An isoleucine on a strand of the target, a nuclear transport factor 2 family protein from Mycobacteriales, lay at the heart of the binding site, flanked by the N-terminal helix and several acidic loops. A 94-residue minibinder covered this surface, mainly with its first helix and last strand.

Target sequence: MVARHVVHEVDGAIPELMGTLEPTPVYHFWGATQPRSADGAQAVEDHYRSLIATGKNRLEFHISRVVTDDRHVVTEGDFHFVYSGAQVDDLPTVPALPVDPSGWYLVAMHCLIVWPISENGLIEGEDVFAGEWPRILRAIDPGELSHMGLPSRSA

Starting binder: DVDVRDDDDLLIVTVTVSDDDDDDDDDDDTARSELTFERTPDNVYRLIDIEVRASPGDDRKLQRRLAARAKDRALEVALRAARRRGASLVLRFR

Structure prediction before any mutation:
Amino acid sequence: MVARHVVHEVDGAIPELMGTLEPTPVYHFWGATQPRSADGAQAVEDHYRSLIATGKNRLEFHISRVVTDDRHVVTEGDFHFVYSGAQVDDLPTVPALPVDPSGWYLVAMHCLIVWPISENGLIEGEDVFAGEWPRILRAIDPGELSHMGLPSRSA
Amino acid sequence: DVDVRDDDDLLIVTVTVSDDDDDDDDDDDTARSELTFERTPDNVYRLIDIEVRASPGDDRKLQRRLAARAKDRALEVALRAARRRGASLVLRFR
């Protein structure tokens, strides 16, 4: 179920994505960012619509661990995103690497996610533990990773 | 039941799960998941297809539960299979 959910997220397929969830899902976001939650279907859908609007749904999930039991899936790994130089400048922890605001950068963020699975085989929510703020891996040309979304363009 | 096979640049992982209760009159309740990954030049397996089928039955809740378990077990198996081949596993579009 988790892999199908992530594919629908990357595709921006909101109805199919919400179809992987119980009717009243609960998301929690912990770790390096400020804690927040999304309680219920509308709040979770709004979360995904915000990701789609900024292109952040077009990610890669590089998995380093998967653990399953009857009630849970646990995934750990790096989320990869394409950020503009302006988005990198907005990060609170950007290192001394020179950043061109008109440039494009591959960034990674290490996360652990606990996915509670209902007795109906649907995802009850996500407990997302962000281990870090996004870090730059390298500068890129936009065409290099064309399957990944680009931030909203503004001239 | 687990099957892992290679077909050129494809890694194909098939997992079949069944109802835990062997005492049920309907011991044939199963779900089968097939995850297909494509190996890229950068030594990564990326997910390109998910197929799942549940055995016919009147318990749709059980069918969904088994299908979900089959898919998630297949992801766990796929990660181990990729590591044995010296590669990483990525969920991405295309």
């Amino acid at each position: 179920m988790v892999a199908r959910h992530v594919v629908h997220e990357v595709d921006g397929a909101i109805p199919e994505l919400m179809g992987t969830l119980e009717p009243t899902p609960v998301y929690h976001f912990w770790g390096a960012t400020q804690p927040r939650s999304a309680d219920g279907a509308q709040a979770v859908e709004d979360h995904y619509r915000s990701l789609i609007a900024t292109g952040k749904n077009r990610l890669e999930f590089h998995i380093s661990r998967v653990v399953t039991d009857d009630r849970h899936v646990v995934t750990e790994g790096d989320f990869h995103f394409v950020y503009s130089g302006a988005q990198v400048d907005d990060l609170p922890t950007v290192p001394a690497l020179p950043v061109d605001p008109s440039g494009w950068y591959l960034v990674a963020m290490h996360c652990l996610i606990v996915w509670p699975i209902s007795e109906n085989g649907l995802i009850e929510g996500e407990d997302v533990f962000a281990g870090e703020w996004p870090r730059i891996l390298r500068a890129i040309d936009p065409g290099e990773l064309s399957h990944m979304g680009l931030p909203s363009r503004s001239a | 039941d687990v099957d892992v096979r290679d077909d050129d640049d494809l890694l194909i992982v098939t997992v079949t799960v069944s109802d835990d209760d062997d005492d049920d009159d309907d011991d044939d309740d199963t779900a089968r998941s097939e995850l297909t990954f494509e190996r890229t030049p950068d030594n990564v397996y990326r997910l390109i297809d998910i197929e799942v089928r549940a055995s016919p039955g009147d318990d749709r809740k059980l069918q969904r539960r088994l299908a979900a378990r089959a898919k998630d077990r297949a992801l766990e198996v796929a990660l181990r299979a990729a590591r044995r081949r010296g590669a990483s596993l990525v969920l991405r579009f295309r």

All structures and changes in binding described here were computed, and none was checked by experiment. Each candidate carried one replacement in the binder and was compared with the best design so far, initially the starting design.

## Candidate 1: position 69

Changing arginine 69 to tyrosine was predicted to be severely damaging. The arginine, on the binder's helix, had formed a salt bridge with target Asp70. Tyrosine rested against Asp69 and Asp70, but a neutral ring was probably a poor substitute for a positive charge beside these acids.

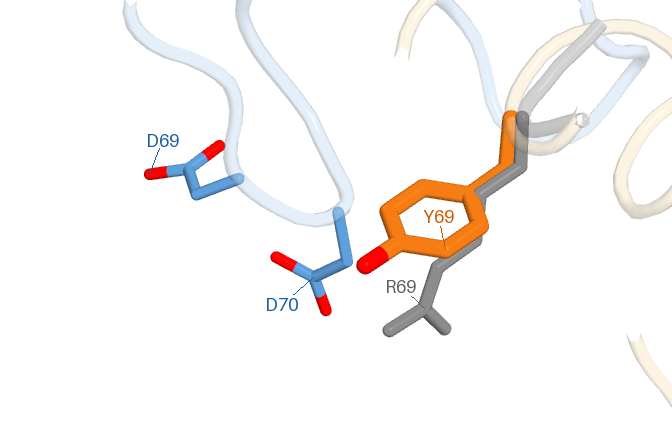
Arginine 69 to tyrosine beside target Asp69 and Asp70, with the old side chain gray, the new one orange and target residues blue. The close-ups each come from a single predicted structure, whose polar contacts are dashed; the description keeps to bonds found in a majority of the models.

## Candidate 2: position 71

With lysine 71 to arginine, predicted affinity fell sharply. This helical lysine had packed against target Met1, close to the like charge of Arg4. Arginine kept that unfavorable pairing and lay against Arg4 instead, while binder Ala68 and Asp72 also lost their packing on Met1. The bulkier side chain may have disturbed the fit around the target's N-terminus.

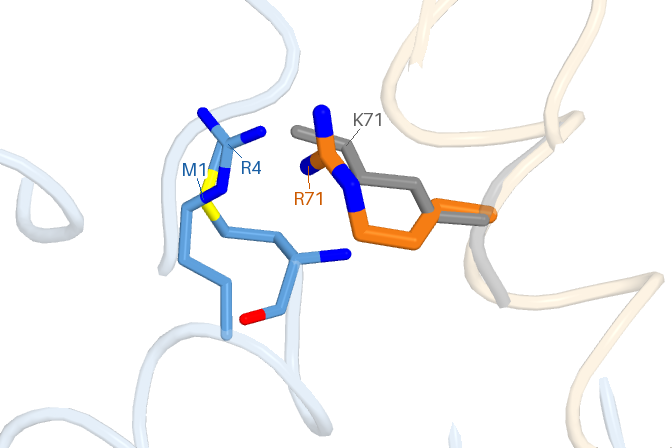
Arginine in place of lysine 71, with target Met1 and Arg4.

## Candidate 3: position 65

Replacing arginine 65 with glutamate was predicted to be very damaging, and no reliable binding pose emerged. The arginine had reached from the helix to target Glu119, so the reversal plausibly set two negative charges against each other.

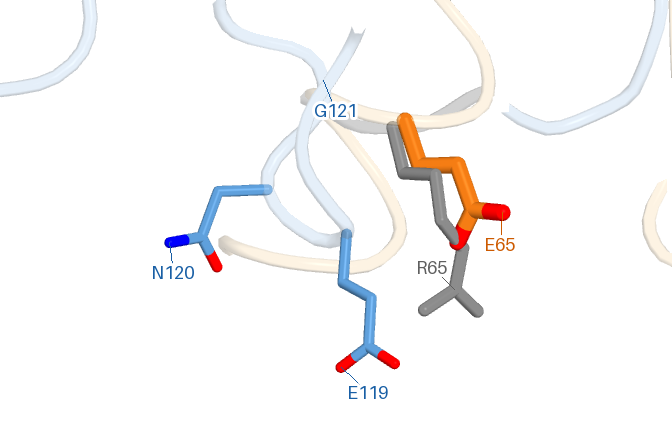
Arginine 65 to glutamate, near target Glu119, Asn120 and Gly121.

## Candidate 4: position 92

Arginine 92 to histidine was predicted to be tolerated, though it brought no gain and was not kept. In the binder's tail, histidine preserved the packing on target Glu60 and His147 but gave up the salt bridge to Glu60. Binder Phe93 also lost contact with target Val10 and Asp11. The salt bridge therefore appeared dispensable.

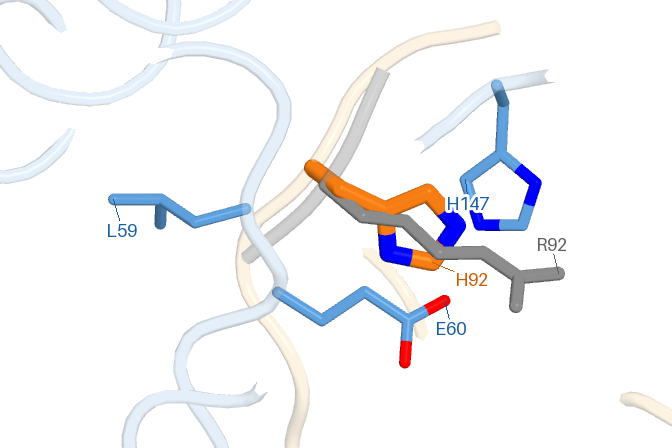
Histidine replacing arginine 92, with target Leu59, Glu60 and His147.

## Candidate 5: position 71

Predicted affinity dropped steeply for lysine 71 to tyrosine, and the complex could not be modelled with confidence. Removing the positive charge near target Arg4 was evidently not enough. Together with the arginine result, this suggested little room for a bulkier group beside target Met1.

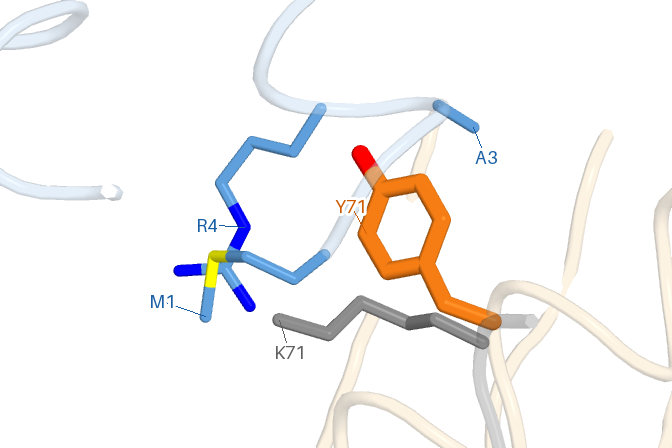
Lysine 71 to tyrosine, alongside target Met1, Ala3 and Arg4.

## Candidate 6: position 75

Leucine 75 to tyrosine was predicted to do heavy damage, leaving the binder's placement uncertain. The leucine had projected from the helix into a hydrophobic patch formed by target Ala3, Ile63 and Val66. A large ring ending in a polar hydroxyl probably did not fit there.

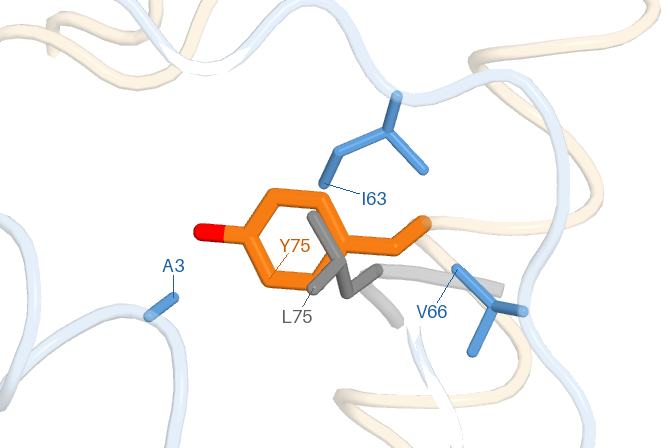
Tyrosine in place of leucine 75, with target Ala3, Ile63 and Val66.

## Candidate 7: position 76

Exchanging glutamate 76 for arginine greatly lowered predicted affinity and gave no dependable pose. This helical glutamate had packed on target Val66 and hydrogen-bonded to Thr68. Arginine is longer, oppositely charged and a hydrogen-bond donor, so it was unlikely to reproduce that arrangement.

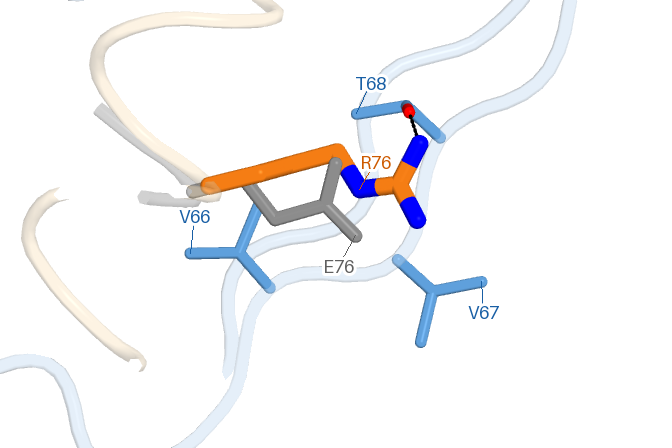
Glutamate 76 to arginine, beside target Val66, Val67 and Thr68.

## Candidate 8: position 76

Glutamate 76 to methionine was also predicted to be highly damaging, again without a trustworthy pose. Methionine could in principle have packed on target Val66, but it is a poor hydrogen-bond partner for Thr68. Both results at this position pointed to a need for the carboxylate.

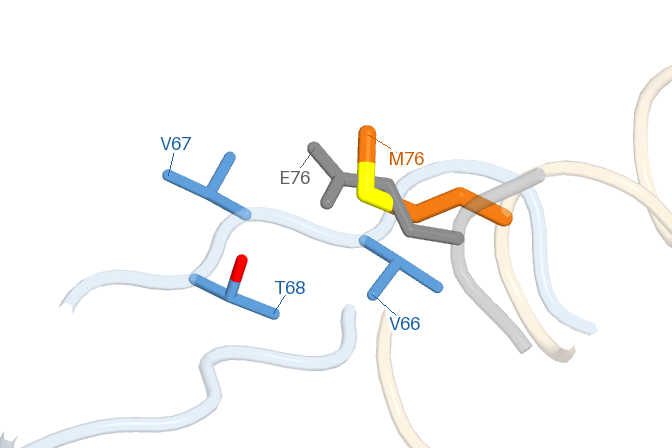
Methionine replacing glutamate 76, beside target Val66, Val67 and Thr68.

## Candidate 9: position 61

For lysine 61 to leucine, predicted affinity fell a long way. Both side chains packed from the helix against target Asn120, so the contacts did not explain the loss. A positive charge may have suited this polar loop, which also carried Glu119.

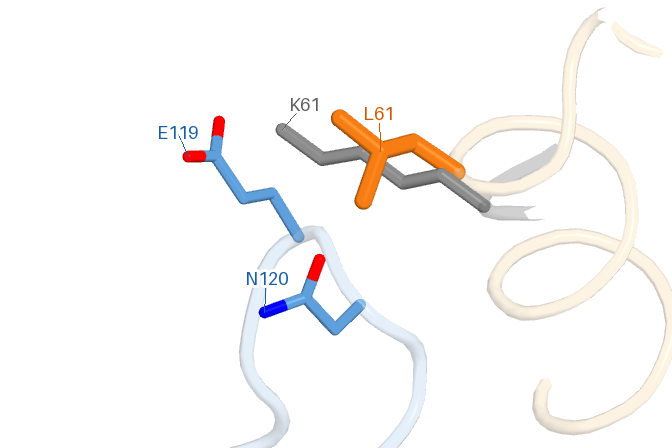
Lysine 61 to leucine, with target Glu119 and Asn120.

## Candidate 10: position 73

Arginine 73 to glutamine was predicted to be damaging, though less so than the preceding replacement. Either residue only grazed target Thr68 from the helix, leaving no clear structural explanation.

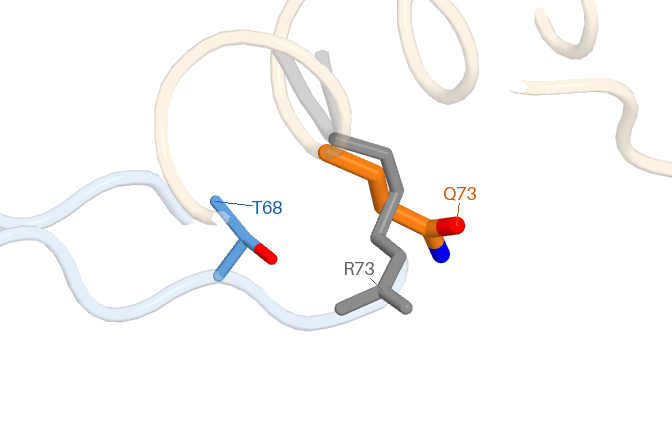
Glutamine in place of arginine 73, near target Thr68.

## Candidate 11: position 91

With leucine 91 to isoleucine, predicted affinity rose. On the binder's last strand, leucine had packed against target Ala3, Val6, Phe61 and Ile63. Isoleucine traded the packing on Phe61 for contact with Val7, keeping the other contacts and the backbone hydrogen bond to Phe61. Its branching next to the backbone favors strands and may also have fitted the target's helix better. This candidate became the best design so far, and Ile91 was carried forward.

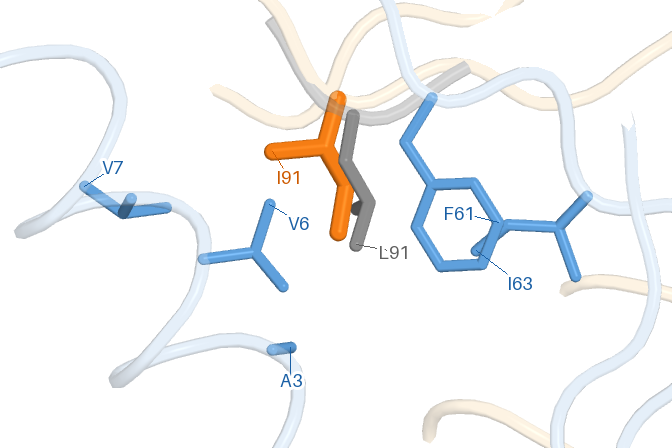
Leucine 91 to isoleucine, among target Ala3, Val6, Val7, Phe61 and Ile63.

## Candidate 12: position 92

Arginine 92 to methionine, made in the Ile91 design, was predicted to be strongly damaging and yielded no convincing pose. Since histidine had been tolerated, losing the salt bridge to target Glu60 seemed an insufficient explanation. The surface formed by Glu60 and His147 may instead have required a polar partner.

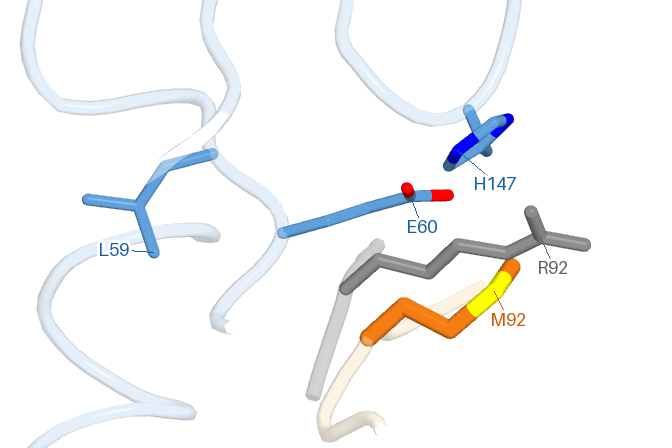
Methionine replacing arginine 92, with target Leu59, Glu60 and His147.

## Candidate 13: position 64

Predicted affinity fell markedly with arginine 64 to glutamate. Both residues merely brushed target Asn120 and Gly121, and the losses appeared elsewhere on the helix. Binder Lys61 gave up the packing and salt bridge that it had by then formed with target Glu119, and Leu75 lost contact with target Ala3. The new negative charge may have repelled Glu119 or diverted Lys61.

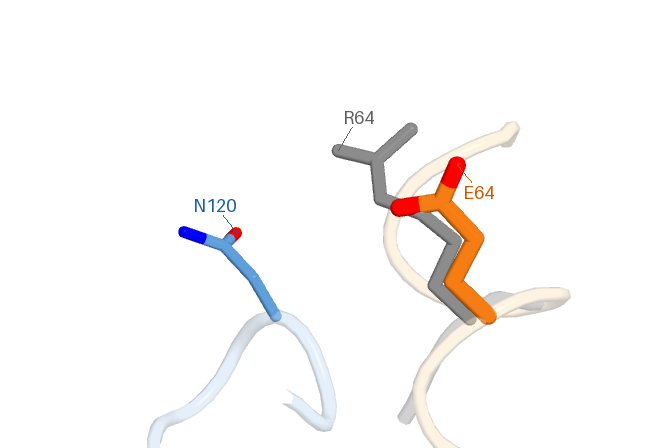
Arginine 64 to glutamate, near target Asn120.

## Candidate 14: position 89

Shortening leucine 89 to alanine was predicted to be very damaging, with the pose left in doubt. This strand residue had bound target Ile63 through a backbone hydrogen bond, which alanine could also make, so the contacts offered no explanation. The leucine side chain may have helped hold the binder's strand in place.

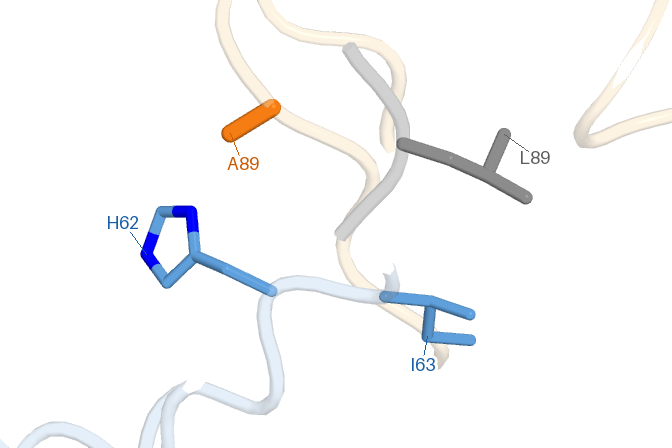
Leucine 89 to alanine, with the variant laid onto the earlier design's pose beside target His62 and Ile63.

## Candidate 15: position 52

Valine 52 to threonine was predicted to be advantageous. Both residues, on the binder's fourth strand, made only marginal contact with target Arg4. Farther away, binder Arg69 gained hydrogen bonds to target Thr68 and the backbone of Asp69, along with packing on Asp69. The benefit thus seemed indirect, perhaps a small shift in how the binder sat. Thr52 was retained with Ile91 in the new best design so far.

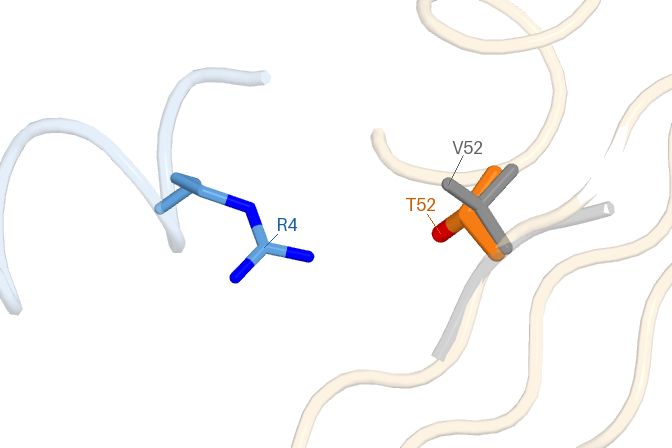
Threonine in place of valine 52, near target Arg4.

## Candidate 16: position 72

Aspartate 72 to glycine caused a large fall in predicted affinity, and no pose could be assigned confidently. The aspartate had hydrogen-bonded to the backbone of target Met1 and Val2 and packed on Met1 and Val73. Glycine removed the side chain responsible and may also have loosened the binder's helix.

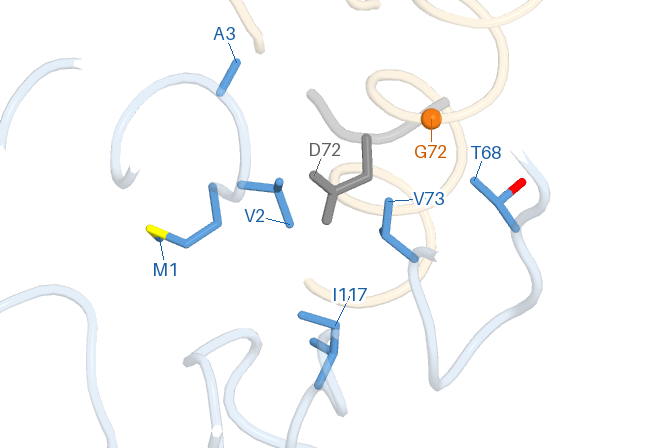
Aspartate 72 to glycine, with target Met1, Val2, Ala3, Thr68, Val73 and Ile117.

## What the target wanted from a binder

The best design overall combined leucine 91 to isoleucine with valine 52 to threonine. Its predicted affinity was far above that of the starting design, and its interface was modelled with confidence.

Final binder: DVDVRDDDDLLIVTVTVSDDDDDDDDDDDTARSELTFERTPDNVYRLIDIETRASPGDDRKLQRRLAARAKDRALEVALRAARRRGASLVIRFR

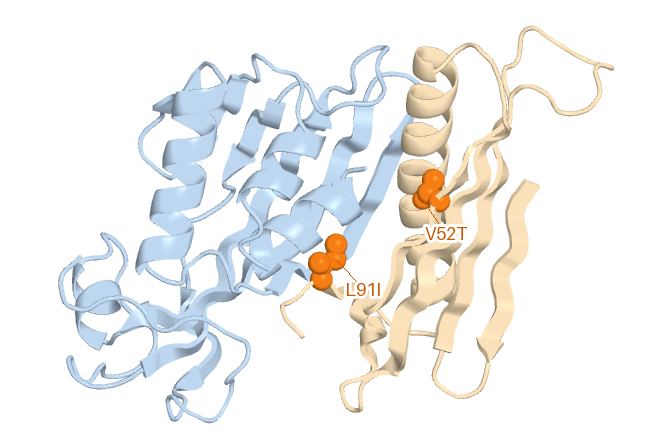
The final complex, with the target pale blue, the binder pale orange and the side chains that differ from the start as orange spheres.

The predictions favored aliphatic side chains at the center: binder Leu75 and Ile91 against target Ala3 and Ile63, with the untested Leu79 alongside. Binder residues 89 and 91 paired with the target's strand through their backbones, and leucine was preferred to alanine at 89.

Around this core, they favored carboxylates at binder positions 72 and 76, facing the target's N-terminal backbone and Thr68 respectively. Positive residues were preferred at binder positions 61, 64 and 65 near the target's Glu119 loop, at 69 beside target Asp70, and more modestly at 73. Position 92 accepted polar arginine or histidine, and threonine was favored over valine at 52.

The changes to avoid, by these predictions, were bulkier side chains at 71 or 75, acids near target Glu119, methionine at 92, and removal of the charges at 61, 69, 72 or 76.